# Nanobody variants against a Nocardia peritrophin-A domain protein

An arginine on one strand of the target stood out at the modelled binding site, where it met two aspartates and a threonine from the nanobody's CDR3. The target was a chitin binding peritrophin-A domain-containing protein from an unclassified Nocardia, possibly just one domain of it.

Target sequence: MTTGATNQRTQVDFFDCTGKPDGNYVHPHDCTMFMSCVAGQYAYERMSADCHVDPDNCPTGRLHYDHAQNACLWSYEAGCVTDPAGAMGVAPNYI

Starting nanobody (VHH): QVQLQESGGGLVQAGGSLRLSCTASGRTIIFFSMGWFRQAPGKDREFVAAIYAGGGSTDNAGSVKGRFTISRDNAKNTVYLQMNSLKPEDTAVYYCAADPGDTLNPDDPELYWGQGTQVTVSS

Co-folded model of the target and the binder:
């Protein structure tokens, strides 16, 4: 069965994409994740790539998102800083 | 910041083999999940195969399992799709994709895509 390789994006309501260009953004809580904004409206929570097979470079099991490079890197190379205070309130109309 | 270029497509008889290549520039592929997708005329783009960052675990669509193998060569910054036992229904444009995450969702506008390479399998 092959459905897992085209995994669905996880749409969320805690991140406000209003006025943001389509693109990737720092996750407010977790450097192993990042946010994607689509159409100035839809916010998607994304996971960085799994790197469990290289535990010396990947102690957290996943790469960390670096917004300046728009790339996921080893945790010790990424410039990710979580910002819980940057999270928006619940966006309307997720249902 | 990553550009992808596919090559290796062409016309082949049913039962034949082809190897597609996808060469990246701008960034190393070790940090990306890489995948192959295909689109036949009048159909939606469909997943073919993935090779994930980190350990290079792979996945294949059921329709190509046992016939197609995805692999990569990090020194050449290249991903391959070895296609064996080709059938006319494998005829499509094949696209390479790169995802900084692990979903490889073709509806994500932030994925990097190649230009595509045509594969035509005649009976």
């Amino acid at each position: 069965m092959t459905t897992g390789a085209t995994n669905q994006r996880t749409q969320v309501d805690f991140f406000d994409c209003t006025g943001k260009p389509d693109g990737n953004y720092v996750h407010p809580h977790d450097c192993t994740m990042f946010m994607s904004c689509v159409a100035g409206q839809y916010a998607y929570e994304r996971m960085s790539a799994d790197c469990h097979v290289d535990p010396d470079n990947c102690p957290t099991g996943r790469l960390h998102y670096d917004h300046a490079q728009n790339a996921c890197l080893w945790s010790y190379e990424a410039g990710c800083v979580t910002d819980p205070a940057g999270a928006m309130g619940v966006a309307p109309n997720y249902i | 910041q990553v550009q992808l270029q596919e090559s290796g497509g062409g016309l082949v008889q049913a039962g034949g083999s082809l190897r597609l290549s996808c060469t990246a520039s701008g960034r190393t592929i070790i940090f990306f999940s890489m995948g192959w997708f295909r689109q036949a005329p009048g159909k939606d783009r469909e997943f073919v195969a993935a090779i994930y960052a980190g350990g290079g675990s792979t996945d294949n669509a059921g329709s190509v399992k046992g016939r197609f193998t995805i692999s990569r060569d990090n020194a050449k910054n290249t991903v391959y799709l070895q296609m064996n036992s080709l059938k006319p229904e494998d005829t499509a444009v094949y696209y390479c994709a790169a995802d900084p995450g692990d979903t490889l969702n073709p509806d994500d506008p932030e994925l990097y895509w190649g230009q595509g390479t045509q594969v035509t399998v005649s009976s």

All structures and binding effects described here were computed, and none is an experimental measurement. Residues are numbered sequentially along each chain, without an antibody numbering scheme.

That arginine was target R46. In the starting design it formed salt bridges with binder D99 and D108 and a hydrogen bond with binder T103. Binder D102 paired with target R62, while F31 in CDR1 rested against target L63, L73 and W74. Each mutant was compared with the parent sequence, meaning the best design up to that point.

## 1. L104A

The thing to know about L104A is that it weakened the predicted interaction with the target. Binder L104, in CDR3, had only grazed target T6, yet the alanine mutant could not be placed reliably. So small a contact does not explain the loss, though the larger side chain may have supported the loop's shape. Leucine was kept.

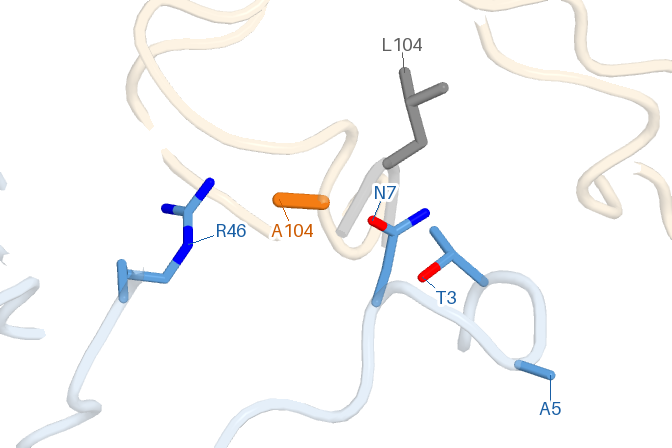
L104A, with the old side chain in gray, the new one in orange, and target T3, A5, N7 and R46 in blue. In every panel, a dashed line is a polar contact in that particular model; the text follows the consensus of the predictions, so the two can differ.

## 2. T103Y and N105D

Together, T103Y and N105D made the nanobody a worse predicted binder. In CDR3, T103 had hydrogen-bonded to target R46 and the N7 backbone, while N105 had bonded to that same backbone and leaned on target R9. The mutant gave no dependable binding geometry, and this comparison could not separate the two mutations. The parent sequence stood.

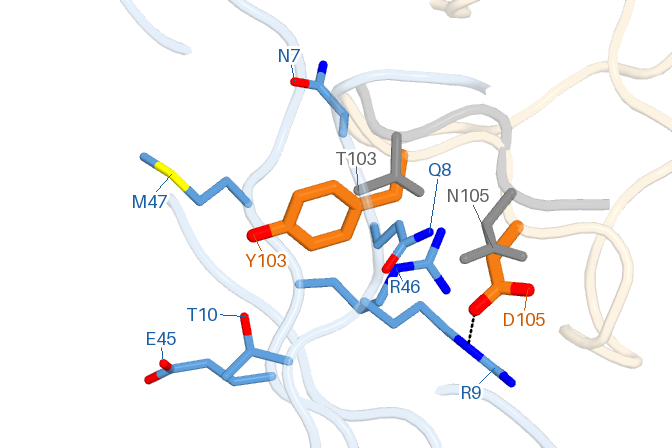
T103Y and N105D beside target N7, Q8, R9 and R46.

## 3. T103E

The predicted effect of T103E was unfavorable for binding. A glutamate might have been expected to suit target R46, but the threonine's hydrogen bonds gave way to a complex too uncertain to interpret. Complementary charge was apparently not enough, perhaps because the longer side chain fitted poorly between target N7 and R46. The mutation was dropped.

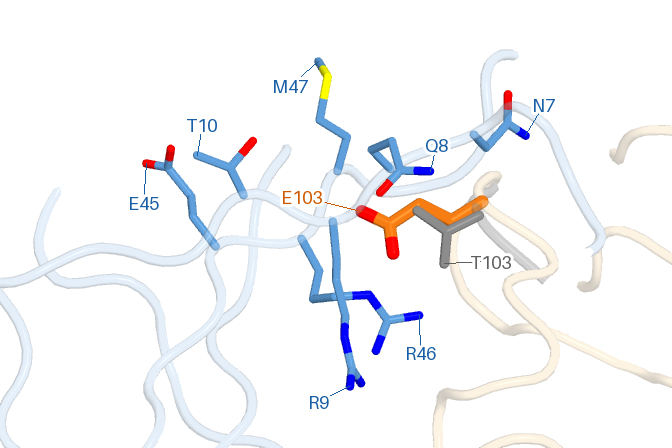
T103E among target N7, R9, E45 and R46.

## 4. T103R

Given T103R, the binder was predicted to bind the target worse. Arginine put a long, positive side chain where threonine had bonded to target R46, and no convincing arrangement emerged. Repulsion was possible, but with both charges now disfavored, size and shape seemed the simpler explanation. T103 stayed.

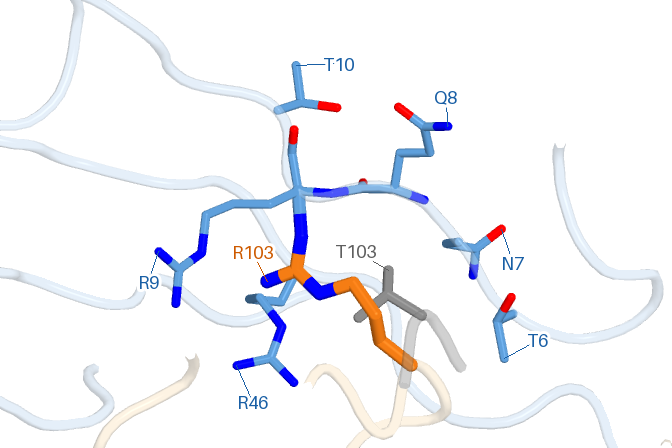
T103R with target N7, Q8, R9 and R46.

## 5. N105D

The N105D mutation alone greatly boosted predicted affinity. The asparagine had bonded to the backbone of target N7 and touched R9. The aspartate lay along target N7, Q8 and R9, hydrogen-bonded to the R9 backbone and formed a salt bridge with its side chain. Binder D108 also gained a salt bridge to R9, and binder T103 came into contact with it.

Adding negative charge with almost no change in size appeared to draw this loop arginine into the interface. The result also pointed to T103Y as the liability in mutant 2. N105D entered the parent sequence.

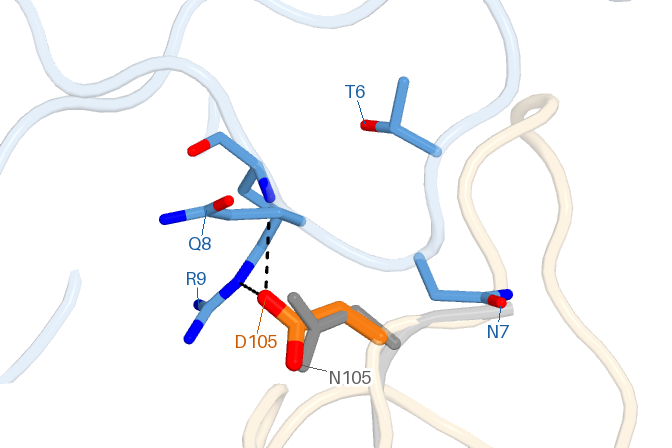
N105D alongside target T6, N7, Q8 and R9.

## 6. D105L

What D105L did, basically, was sharply reduce predicted binding. Leucine's side chain could supply neither the salt bridge nor the hydrogen bond that aspartate had made with target R9, and the binder's placement became uncertain. This supported a need for polar, preferably acidic, chemistry here. D105 was retained.

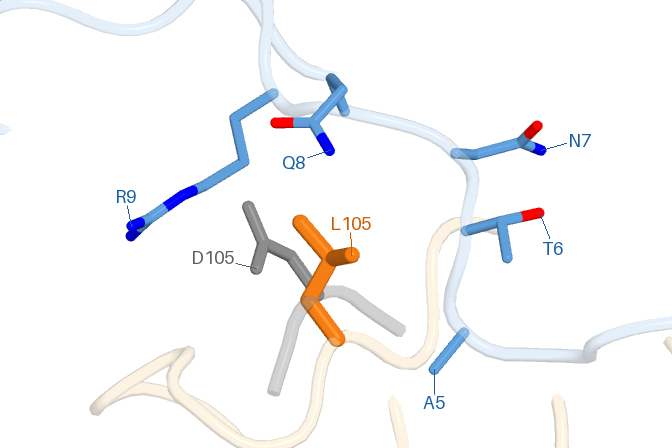
D105L next to target residues A5 through R9.

## 7. L104Q and P109N

The pairing of L104Q with P109N greatly weakened the modelled interaction. In the parent sequence, the L104 backbone had bonded to target N7, and P109 had rested on target V38. The mutant had no trustworthy docked position. Two nonpolar CDR3 residues had become polar and proline's backbone restraint was gone, so either mutation could have unsettled the loop. Neither was kept.

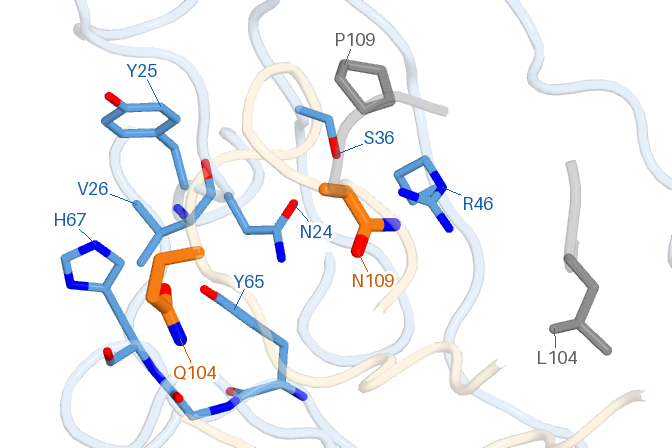
L104Q and P109N laid onto the parent's pose, with target N24, Y25, S36 and R46.

## 8. T103D

T103D made the binder engage the target worse in the prediction. Threonine had contacted target N7, Q8 and R9, bonding to N7 through its backbone. Aspartate kept Q8 and R9 and gained a salt bridge with target R46, but let go of N7. Binder F31 also lost contact with target C72, and binder D102 no longer lay against target M47.

The new ion pair evidently did not make up for the poorer fit. Threonine remained, its compact, branched shape being a plausible advantage over every replacement tried.

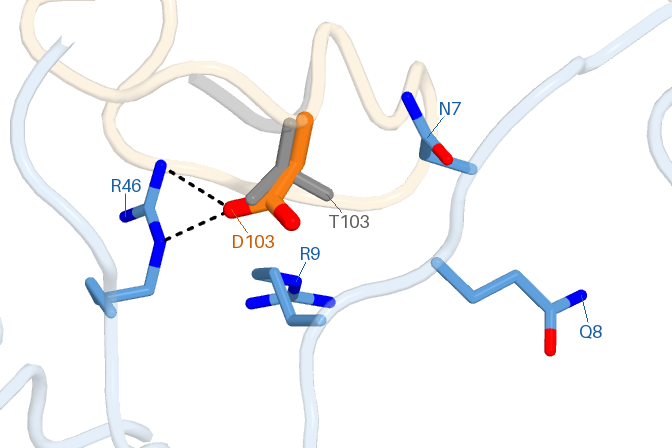
T103D with target N7, Q8, R9 and R46.

## 9. L104S and E110R

The computed effect of L104S with E110R was strongly unfavorable for binding. Binder E110, in CDR3, had sat against target G23 and the like-charged D22, so reversing its charge looked reasonable. However, serine also removed hydrophobic bulk from binder position 104, whose backbone had bonded to target N7, and no reliable complex was obtained. The loss echoed L104A but could not be assigned to either mutation. Both were discarded.

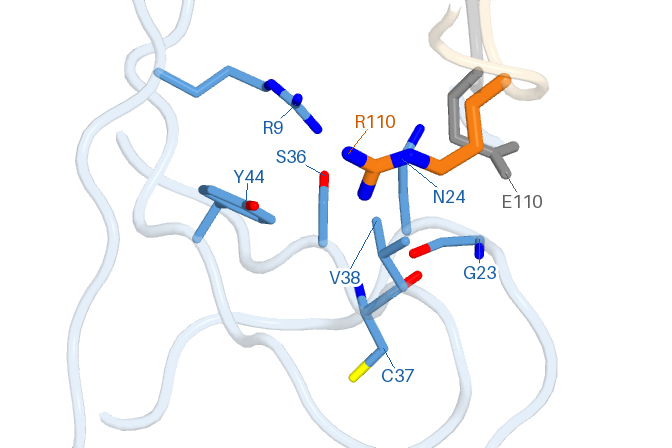
E110R laid onto the parent's pose, with target G23, N24, S36 and V38.

## 10. L104I and E110L

Given L104I and E110L, the binder was expected to bind better. L110 kept the glutamate's contacts with target D22 and G23 without its negative charge. I104 only brushed target T6 and N7, lacking the earlier backbone hydrogen bond. Binder T103 lost its bond to target N7 and its contacts with Q8 and R9, while framework F37, D44 and R45 reached target T2, M1 and T3, respectively.

Relief of repulsion near target D22, with hydrophobic bulk preserved at binder position 104, was a plausible reading, although neither mutation was tested alone. Both joined the parent sequence.

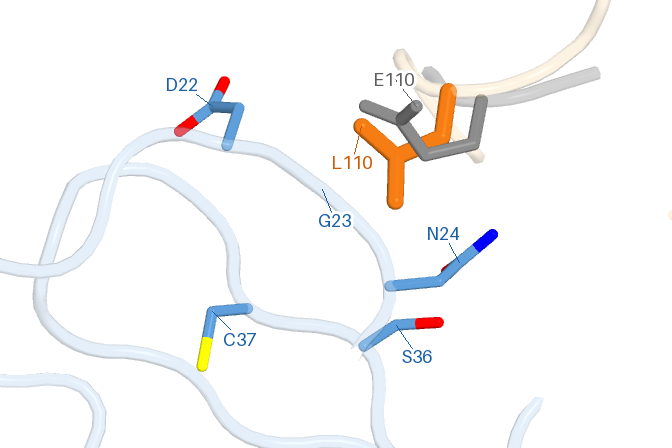
E110L facing target D22, G23, N24 and S36.

## 11. D105E

The D105E mutation compromised predicted affinity. Glutamate hydrogen-bonded to the backbones of target Q8 and R9 but lacked aspartate's salt bridge with R9. Binder D107 picked up a bridge to that arginine, and the framework contacts with target M1, T2 and T3 disappeared. Since the charge was unchanged, the extra methylene probably put the carboxylate in a less useful place. D105 stayed.

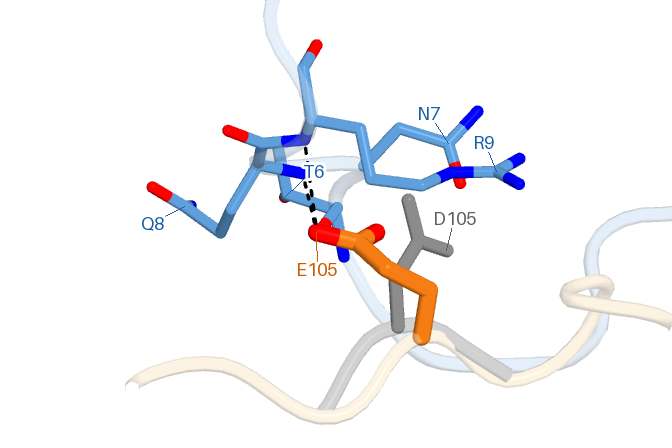
D105E beside target T6, N7, Q8 and R9.

## 12. Y52F and G101H

What Y52F and G101H did together was cut predicted binding severely. Y52 in CDR2 had made only glancing contact with target N7, as had G101 in CDR3 with target F34, R46 and M47. The mutant could not be positioned with any certainty. Histidine may have crowded the R46 region or disfavored a turn that glycine allowed, but the missing tyrosine hydroxyl could also have mattered. The parent sequence was unchanged.

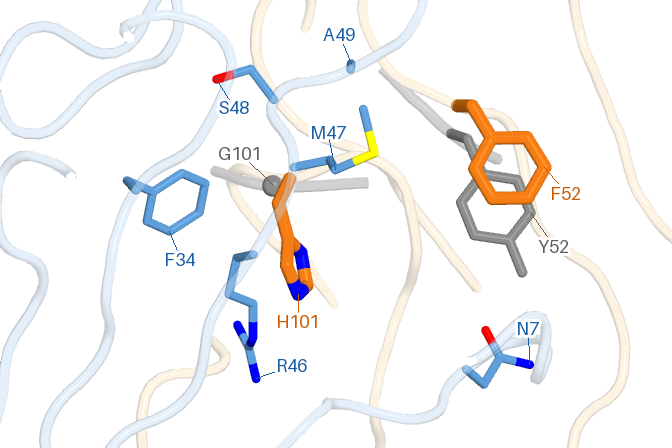
Y52F and G101H with target N7, F34, R46 and M47.

## 13. G54V

The thing to know about G54V is that it strengthened the predicted interaction. This CDR2 glycine had skimmed target A49, D50 and C51. Valine settled against target C51 and L63, probably extending the nonpolar contact that binder F31 already made around L63. The framework contacts with target M1, T2 and T3 were lost here too, suggesting that they were dispensable. G54V was carried forward.

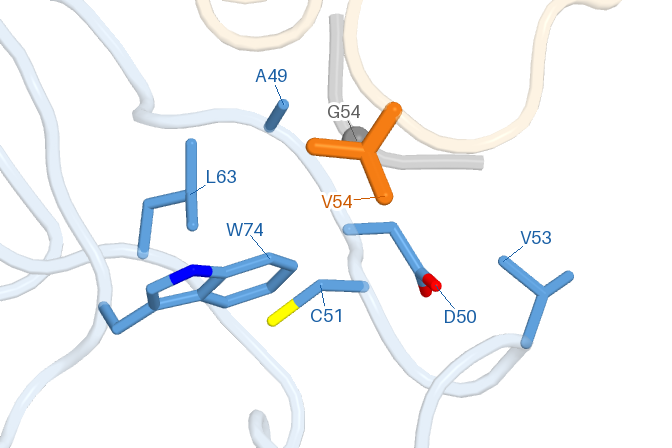
G54V among target A49, C51, V53, L63 and W74.

## 14. G55D

G55D made little difference to predicted binding. The CDR2 glycine had lain just within reach of target D50 and V53. Aspartate made fuller contact with V53 but found no salt bridge or hydrogen bond, and a carboxylate presumably gained little from a nonpolar neighbor. The parent sequence kept G55.

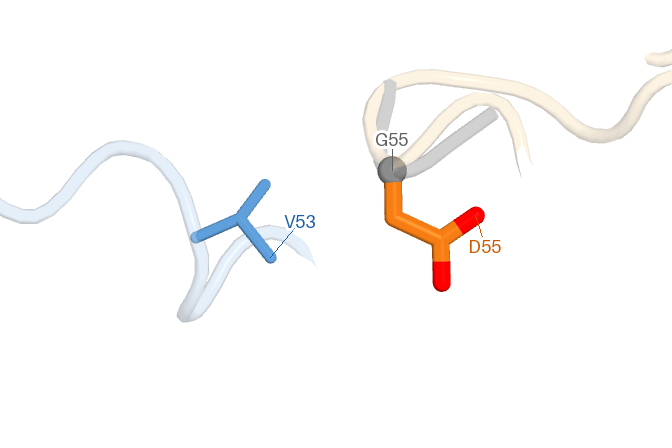
G55D next to target V53.

## 15. L110G

The modelled effect of L110G was roughly neutral for binding. Leucine had covered target D22, G23, S36 and V38, whereas glycine made a backbone hydrogen bond to target N70. Binder P100 and F47 gained contacts with target N70 and T3, respectively, and binder R27 moved its hydrogen bond from the backbone of target Q69 to the side chain. Binder D105 lost its hydrogen bond and salt bridge to target R9.

These gains and losses may have cancelled, so leucine's packing did not look essential. L110 nevertheless remained in the parent sequence.

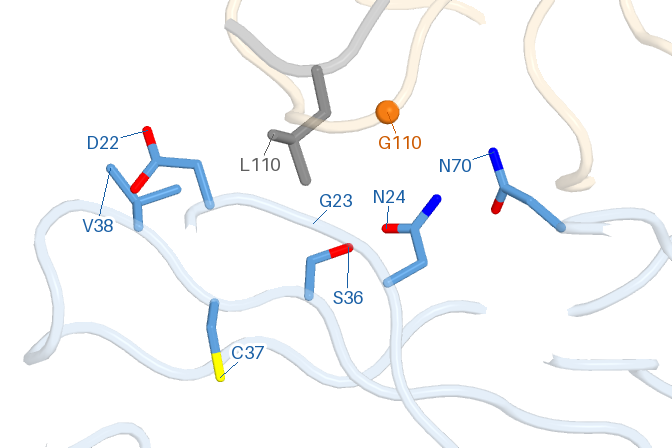
L110G with target D22, G23, S36, V38 and N70.

## 16. D102T

Given D102T, the binder was predicted to hold the target less well. This CDR3 position kept its backbone hydrogen bond with target M47, but its packing shifted from M47 to A49 and the salt bridge with target R62 vanished. Binder T103 also lost its bond to target R46, while binder R27 gained one to target Q69. Removing the charge that paired with R62 was the likeliest cause, and D102 was retained.

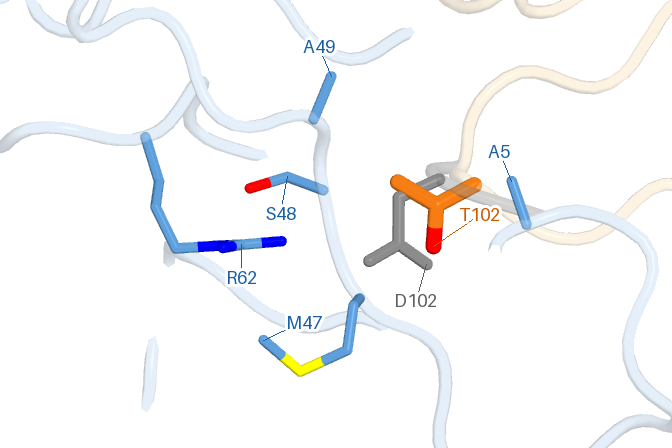
D102T beside target M47, S48, A49 and R62.

## The best design and what the target favored

The best design carried G54V, L104I, N105D and E110L. It ranked far above the start in predicted binding, and its interface was modelled with confidence.

Final sequence: QVQLQESGGGLVQAGGSLRLSCTASGRTIIFFSMGWFRQAPGKDREFVAAIYAVGGSTDNAGSVKGRFTISRDNAKNTVYLQMNSLKPEDTAVYYCAADPGDTIDPDDPLLYWGQGTQVTVSS

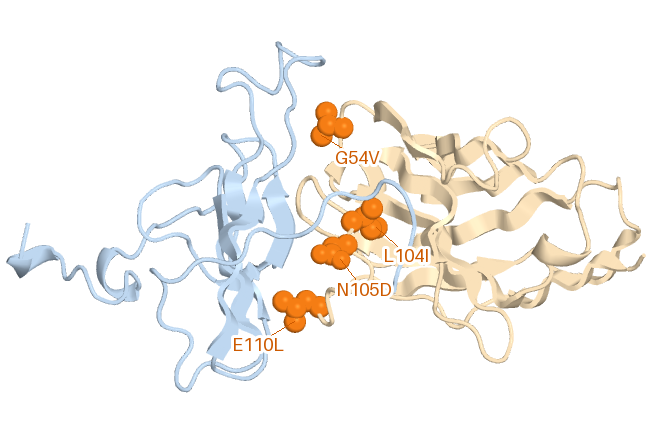
The whole final complex, with the target in pale blue, the binder in pale orange and the side chains that differ from the start as orange spheres.

Above all, the predictions favored an acidic CDR3 matched to the target's arginines: binder D99 and D108 with target R46, D102 with target R62, and D105 and D108 with target R9. Reach seemed to matter along with charge, since aspartate at binder position 105 outperformed glutamate as well as asparagine and leucine. At position 103, threonine was preferred to every larger or charged residue tried.

Around this polar core, the models favored nonpolar contacts, with binder F31 on target L63, L73 and W74, V54 on target C51 and L63, and P109 on target V38. The better designs had leucine or isoleucine at binder position 104 and an uncharged residue at 110, where leucine and glycine fared similarly.

The predictions argued against removing the aspartates at binder positions 102 and 105, replacing T103, or shrinking residue 104. Polar residues at 104 and 109, arginine at 110, and Y52F with G101H also looked best avoided, although that evidence came only from paired mutations.